Side-chain changes in a minibinder against citrate (Re)-synthase

The target was the Cache domain of citrate (Re)-synthase from Syntrophus aciditrophicus.

Target sequence: VMQRFIEEYPSIQFAYVVDMNGKKTTRNITNIVDRAKYENYGVGTDQSDREWFIKPLQTGKLHVTDFYISKMTGALCFTVSEPITDDNDDMVGIFGVDIRVEDLV

Starting binder sequence: NDDAARARIRKLSNKELIGEIKQAGINVVPGFKRNYRRVSRRLGGGATFAETARAAMAALARSRRMRRLMLLLEEIERRRRQ

Structure prediction before any mutation:
């Protein structure tokens, strides 16, 4: 299996999924140094108050947040999120990617 | 080839680099939906949301779209350290 290059690059924060209730059900994809801690960050928690969850659920469409301070890392980031749909076009969850942008913004 | 991609990325201005990162992030997300559907069909109707999502995440981690995003972010980190 090819080595996941995400592990080597600390600027990506997370890729993650939540169900329709906003509950994280799987480990994050992360490149943060303390991978064990951050792979499991928020698993089992309710994320339904987050913009990246609310907006795509409301619109049915991909959402890009403005820059904000990540609760996870304290770093400036943005999130791209979209509904996950099955073959019947029924929503089954939300997928999101947090991207760290740092001082270069 | 990653070295060629890195060379092109290093030529971007800071503003262009940020724009490319936003676009790459936007490009990665729809790929997950396709991965989820593909994996769901492969696993069949007995698989849970969590099982299907986990496999789709693993596929995304290996994707070329994710690789491009990672290379762009590698460059932002390189510049930040300078």
């Amino acid at each position: 299996v090819m080595q996941r290059f995400i592990e080597e690059y600390p600027s990506i924060q997370f890729a993650y999924v939540v169900d329709m209730n906003g509950k994280k059900t799987t480990r994050n994809i992360t490149n943060i140094v303390d991978r064990a801690k951050y792979e499991n960050y928020g698993v089992g928690t309710d994320q339904s108050d987050r913009e990246w969850f609310i907006k795509p659920l409301q619109t049915g469409k991909l959402h890009v947040t403005d820059f904000y301070i990540s609760k996870m890392t304290g770093a400036l980031c943005f999130t791209v999120s979209e509904p996950i749909t099955d073959d019947n076009d029924d929503m089954v969850g939300i997928f999101g990617v947090d991207i760290r942008v740092e001082d270069l913004v | 080839n990653d070295d060629a991609a890195r060379a092109r990325i290093r030529k971007l201005s800071n503003k262009e680099l940020i724009g490319e990162i936003k676009q790459a992030g936007i490009n990665v997300v729809p790929g997950f939906k396709r991965n989820y559907r593909r994996v769901s069909r492969r696993l069949g109707g007995g698989a849970t949301f969590a099982e299907t999502a986990r496999a789709a995440m693993a596929a995304l981690a290996r994707s070329r779209r994710m690789r491009r995003l990672m290379l762009l972010l590698e460059e932002i980190e390189r510049r930040r350290r300078q």

All structures and effects on binding were computed rather than measured, with each verdict resting on a structure prediction model's assessment of the interface.

1. The first mutant put histidine in place of the binder's Pro30, a helix 2 residue that lay against target Leu62. It was a better predicted binder than the start and became the working design. His30 formed hydrogen bonds to target Glu82, including one through its backbone, while binder Lys33 lost its salt bridge to that glutamate. Proline lacks a backbone NH and fits poorly within helices, so its removal may have mattered as much as the new side chain.

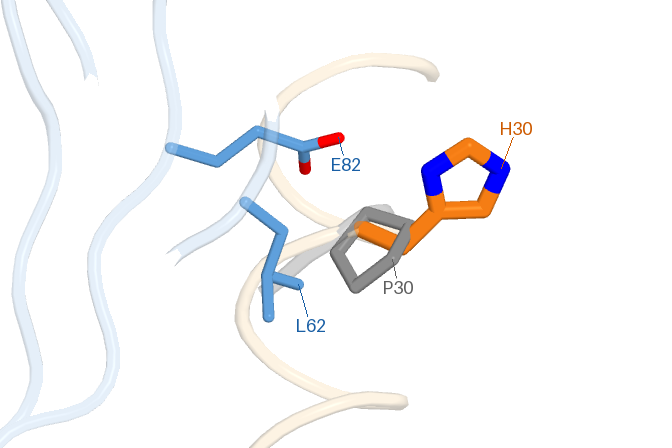
Histidine in place of Pro30 near target Leu62 and Glu82, with the old side chain gray, the new one orange and target residues blue. Each close-up shows one of several predicted models, with close polar atoms joined by dashes; the discussion ignores those that don't recur across predictions.

2. Leucine went in place of Phe49 on binder helix 3, where the ring touched target Val17, Val18, Asp19, Ile84, Val92 and Gly93. The change was predicted to be tolerated, without a gain, and was not kept. Leucine held only Val17 and Asp19, suggesting that the ring's wider reach was dispensable.

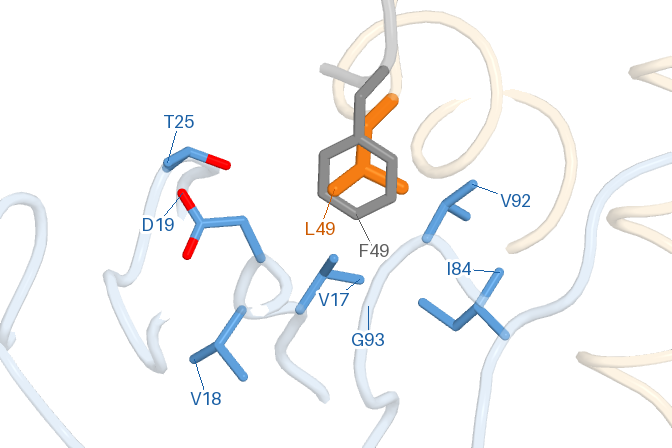
Leucine in place of Phe49, with target Val17, Asp19, Ile84 and Val92.

3. This mutant carried phenylalanine in place of Gly25, a helix 2 position that only grazed target Val80 and Ile99. It was predicted to bind more weakly and was set aside. The ring reached target Ile12, Val97 and Ile99, but binder Ile21 lost its contacts with target Phe78 and Ile99. So large a group probably displaced neighboring packing.

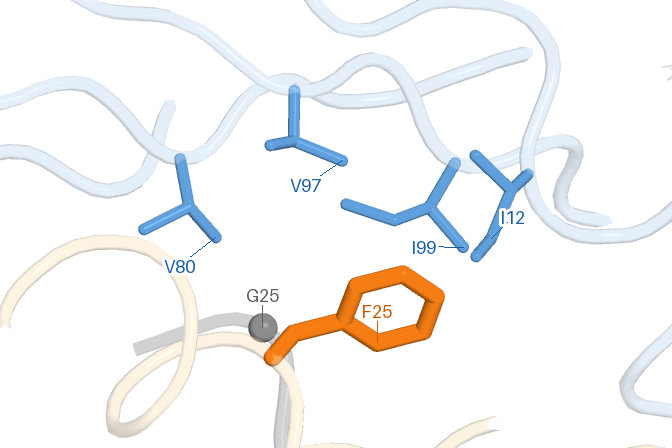
Phenylalanine in place of Gly25, with target Ile12, Val80, Val97 and Ile99.

4. Next came isoleucine in place of Phe49, whose ring spanned the target patch around Val17 and Val92. Predicted binding was about level, and the working design stayed as it was. Isoleucine made only glancing contact with the patch, again implying that the interface depended little on a large residue here.

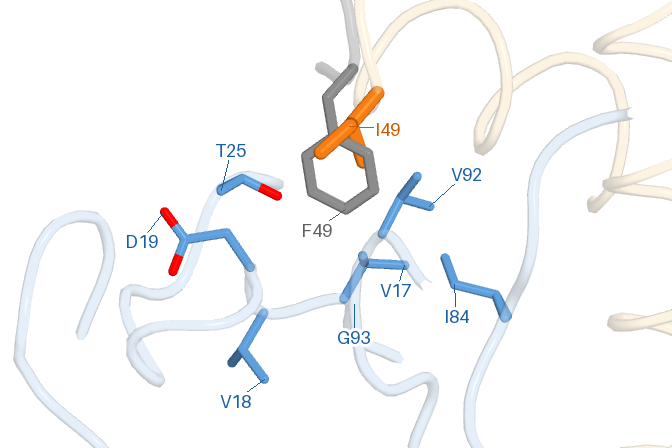
Isoleucine in place of Phe49, with target Val17, Asp19, Thr25 and Val92.

5. Three binder changes came together: threonine in place of Phe32, valine in place of Leu60 and methionine in place of Glu74. Phe32 on helix 2 had rested against target Val17, Ile84 and Phe95, Leu60 on helix 3 had touched Phe95, and Glu74 on helix 4 had no consistent partner. The mutant was a poorer predicted binder and was dropped. Thr32 retained only Phe95, and neither of the other new residues settled against the target. Removing an aromatic ring from a hydrophobic patch was a plausible cause, although that change was never tested alone.

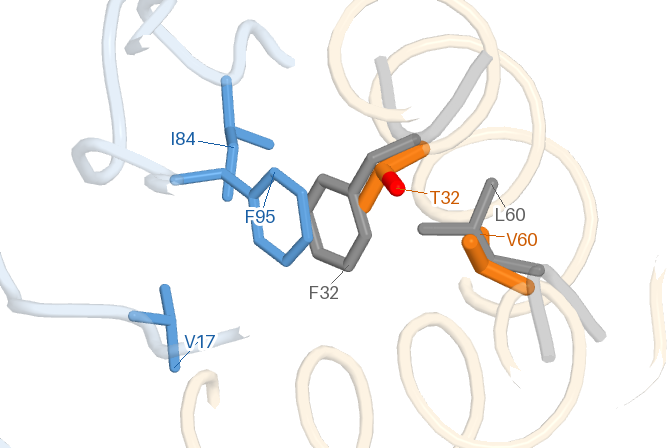
Threonine in place of Phe32 and valine in place of Leu60, with target Val17, Ile84 and Phe95.

6. The binder received leucine in place of both Lys33 and Tyr36 on helix 2, and isoleucine in place of Met70 on helix 4. On the target, the lysine had touched Glu82, the tyrosine Ile84 and Val92, and the methionine Ile12. The combination was predicted to be severely damaging and was not kept. This mutant could not be placed reliably on the target, so contacts could not explain the loss or assign it to one change.

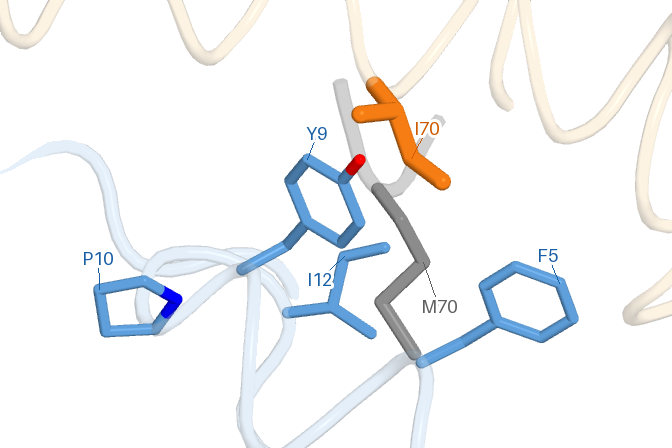
Isoleucine in place of Met70, with target Phe5, Tyr9, Pro10 and Ile12.

7. This mutant combined tyrosine in place of Val28, histidine in place of Val29 and serine in place of Leu73. On helix 2, Val28 had skimmed target Phe95 and Val97, while Val29 sat among target Leu62, Val80, Ser81, Glu82, Phe95 and Val97. Leu73 on helix 4 had met target Ser11 and Ile12. The mutant was predicted to bind far more weakly and was discarded. Tyr28 leaned on Phe95 and Val97, His29 hydrogen bonded to the Val80 backbone, and Ser73 touched target Tyr9, but binder His30 lost its hydrogen bonds to Glu82. A larger, polar residue may have suited the mostly hydrophobic site of Val29 badly, though the other changes could have contributed.

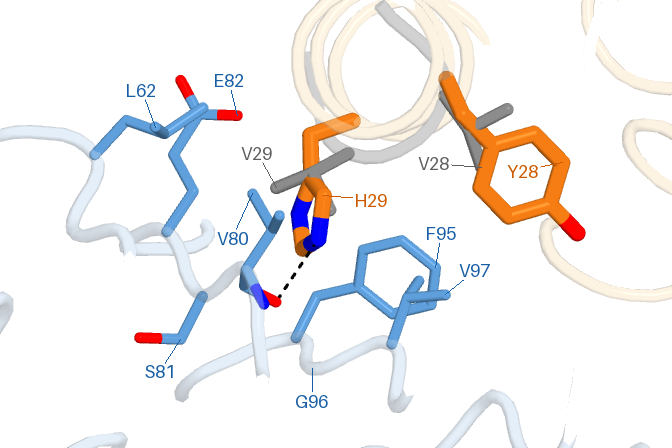
Histidine in place of Val29 and tyrosine in place of Val28, with target Leu62, Val80, Glu82, Phe95 and Val97.

8. Asparagine was tried in place of Leu60, the helix 3 residue beside target Phe95. This was predicted to be tolerated, leaving the working design unaltered. Asn60 scarcely reached the ring, so the leucine contact probably contributed little.

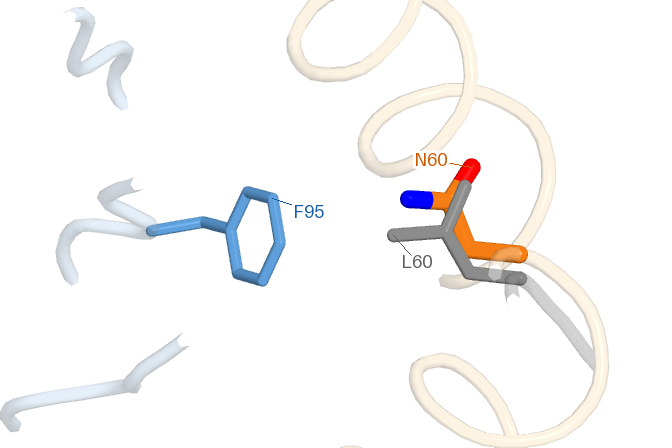
Asparagine in place of Leu60, with target Phe95.

9. Threonine went in place of Gly25, which had made only faint contact with target Val80 and Ile99. The result was a slightly better predicted binder and became the working design. Thr25 nestled against target Val80, Val97 and Ile99, and binder Ile26 regained contact with Val80. A small side chain apparently fitted against these strand residues where phenylalanine had been too bulky.

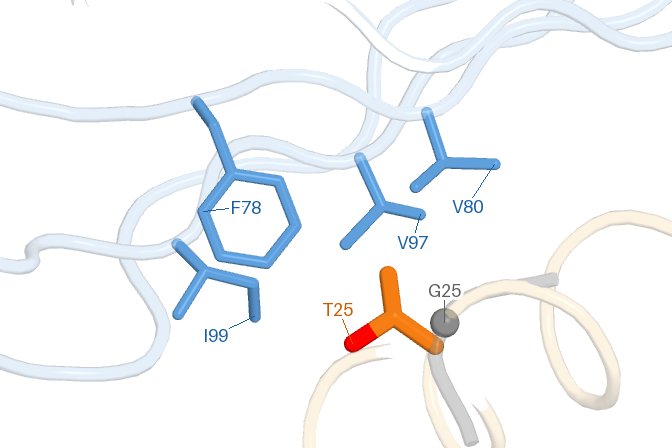
Threonine in place of Gly25, with target Phe78, Val80, Val97 and Ile99.

10. The next change was valine in place of Lys33, which lay along target Glu82 and Thr85. Predicted binding hardly moved, and lysine was retained. Val33 touched target Glu82 and Ile84. The lysine's salt bridge had already disappeared in the first mutant, which may explain why its charge was expendable.

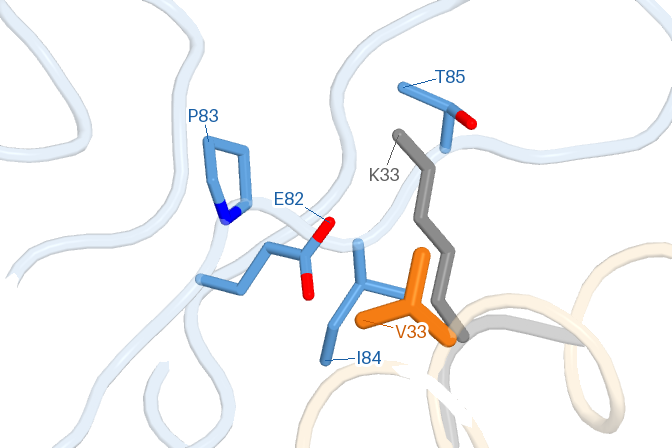
Valine in place of Lys33, with target Glu82, Pro83, Ile84 and Thr85.

11. Serine was put in place of Arg37, a helix 2 residue that hydrogen bonded to target Thr85 and the Asp86 backbone and formed a salt bridge with target Asp89. The change was predicted to be neutral and was not adopted. Ser37 made none of those bonds, but binder Lys33 gained hydrogen bonds to target Thr85 and the Pro83 backbone. These may have compensated, and polar pairs at a surface often yield little because water competes for them.

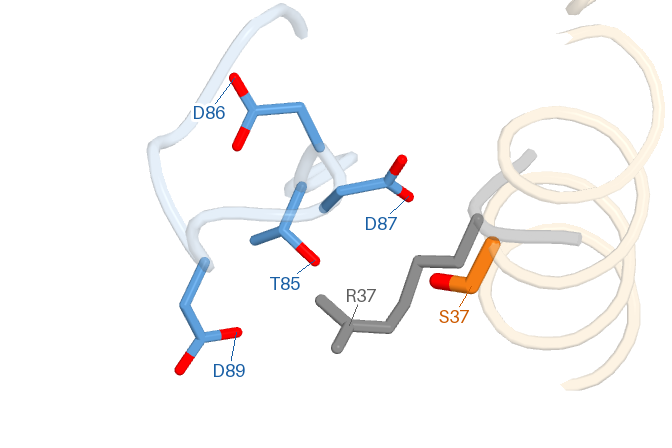
Serine in place of Arg37, with target Thr85, Asp86, Asp87 and Asp89.

12. This mutant had asparagine in place of Asp2, alanine in place of Thr25 and serine in place of His30. Binder Asp2 on helix 1 had no lasting target contact, whereas the threonine touched target Val80, Val97 and Ile99 and the histidine bonded to target Glu82. Together the changes were predicted to be tolerated, and none was kept. Ala25 and Ser30 only brushed the target. The earlier gains may therefore have owed more to removing glycine and proline from a helix than to particular contacts.

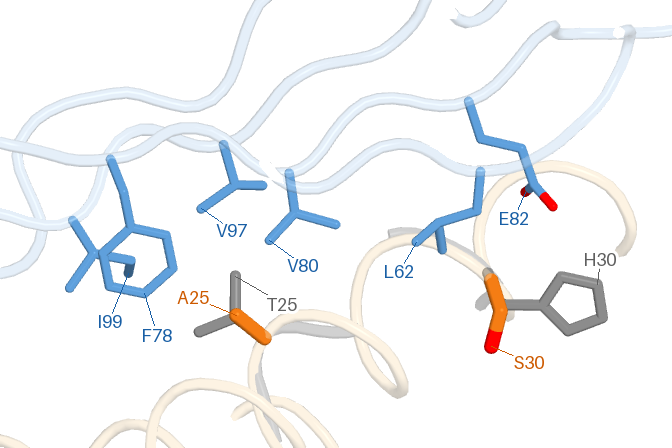
Alanine in place of Thr25 and serine in place of His30, with target Leu62, Val80, Glu82 and Ile99.

13. Valine went in place of Ile26, which reached from helix 2 to target Leu62, Val64 and Val80. The mutant was predicted to bind about as tightly as the working design, which kept isoleucine. The shorter side chain lost Val64 but still met Leu62 and Val80, seemingly enough hydrophobic contact for this position.

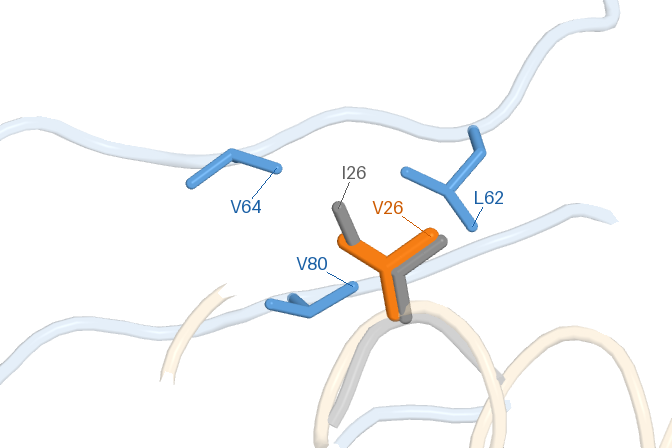
Valine in place of Ile26, with target Leu62, Val64 and Val80.

14. Valine in place of Lys33 and leucine in place of Phe49 were joined by valine in place of Ile76 on helix 4. The lysine had touched target Glu82 and Thr85, the phenylalanine the target patch around Val17 and Val92, and the isoleucine target Leu104. This set was predicted to be advantageous, and all three changes entered the working design. Val33 kept Glu82, Leu49 touched target Val17 and Asp19, and Val76 kept Leu104, while binder Tyr36 and Ser40 gained contact with target Asp86. These shifts did not clearly explain the gain. The first two changes had been neutral separately and the third was never isolated, so none could take the credit.

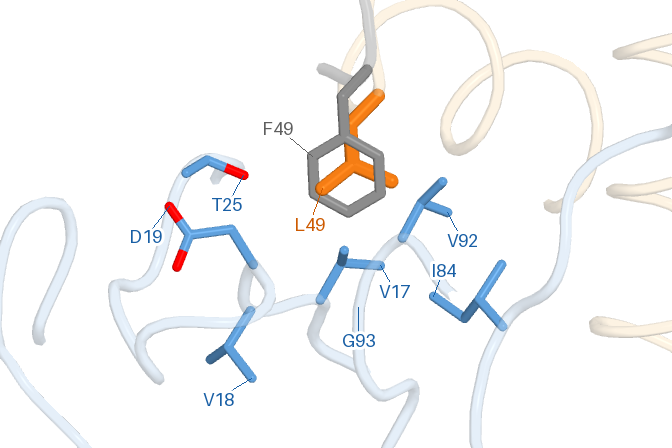
Leucine in place of Phe49, with target Val17, Asp19, Thr25, Ile84 and Val92.

15. The binder next carried tryptophan in place of Tyr36, whose ring lay across target Ile84, Thr85, Asp86 and Val92. It was neither a better nor a poorer predicted binder, so tyrosine stayed. Trp36 still covered Ile84 and Val92, suggesting that either aromatic residue could serve this hydrophobic pair.

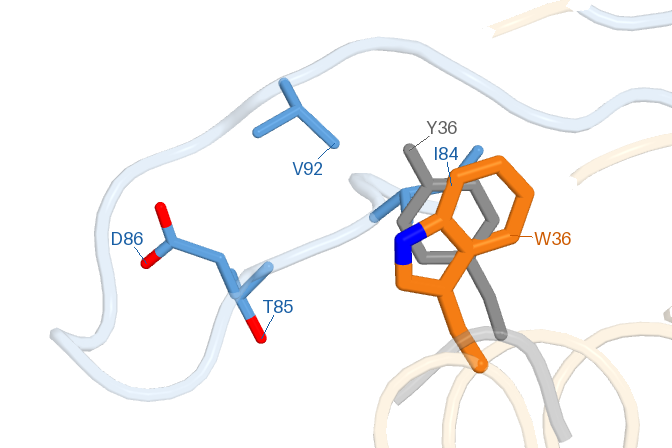
Tryptophan in place of Tyr36, with target Ile84, Thr85, Asp86 and Val92.

16. This mutant put leucine in place of Ile18 and isoleucine in place of Lys22 on helix 2, with serine in place of Ala53 on helix 3. The old residues had touched target Leu104, Phe78 and, marginally, Val17, respectively. The changes were predicted to be tolerated but were not carried forward. Leu18 kept Leu104 and added target Phe67, Ile22 kept Phe78, and Ser53 stayed at the fringe. Binder Ile21 lost Phe78, so packing may simply have been redistributed.

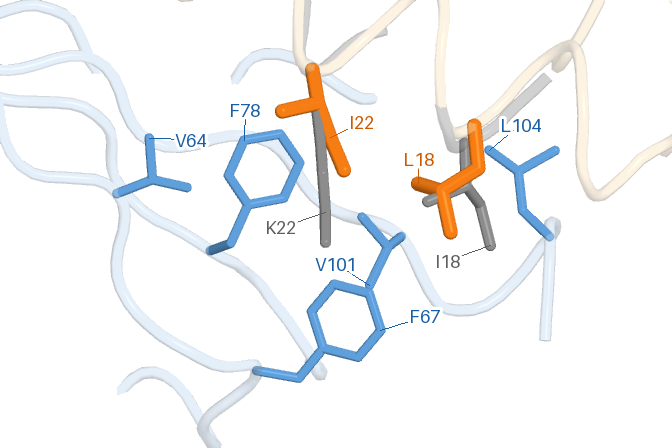
Leucine in place of Ile18 and isoleucine in place of Lys22, with target Phe67, Phe78 and Leu104.

The best design overall was mutant 14, a far better predicted binder than the start, with a confidently modelled interface. It differed from the start by carrying Thr25, His30, Val33, Leu49 and Val76.

Final binder sequence: NDDAARARIRKLSNKELIGEIKQATINVVHGFVRNYRRVSRRLGGGATLAETARAAMAALARSRRMRRLMLLLEEVERRRRQ

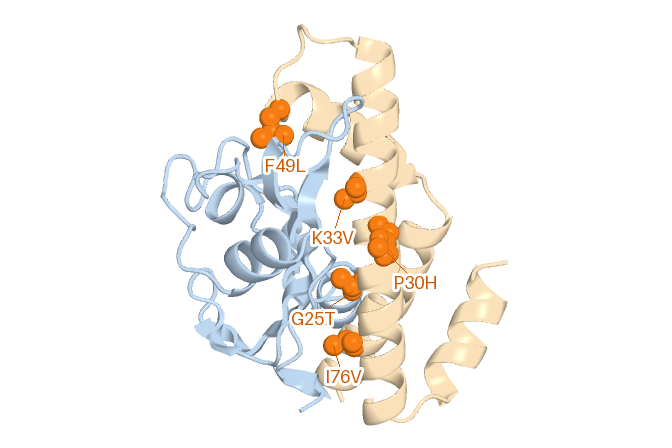
The whole final complex, with the target pale blue, the binder pale orange and side chains that differ from the start as orange spheres.

The predictions favored a binder that laid helix 2 along the target's hydrophobic strands. The apparent core comprised binder Val29 against target Val80, Phe95 and Val97, binder Phe32 against target Val17, Ile84 and Phe95, and an aromatic residue at binder position 36 over target Ile84 and Val92. Beside these, the predictions favored a small residue such as threonine at binder position 25, isoleucine or valine at 26, and histidine or perhaps serine at 30, facing target Glu82. Binder positions 33, 37, 49 and 60 accepted smaller or chemically different side chains.

The choices to avoid were proline at 30 and a bulky ring at 25. The predictions also argued against polar residues at 29, 32 or 73 and against losing the ring at 36, though that evidence came only from mutants with several changes.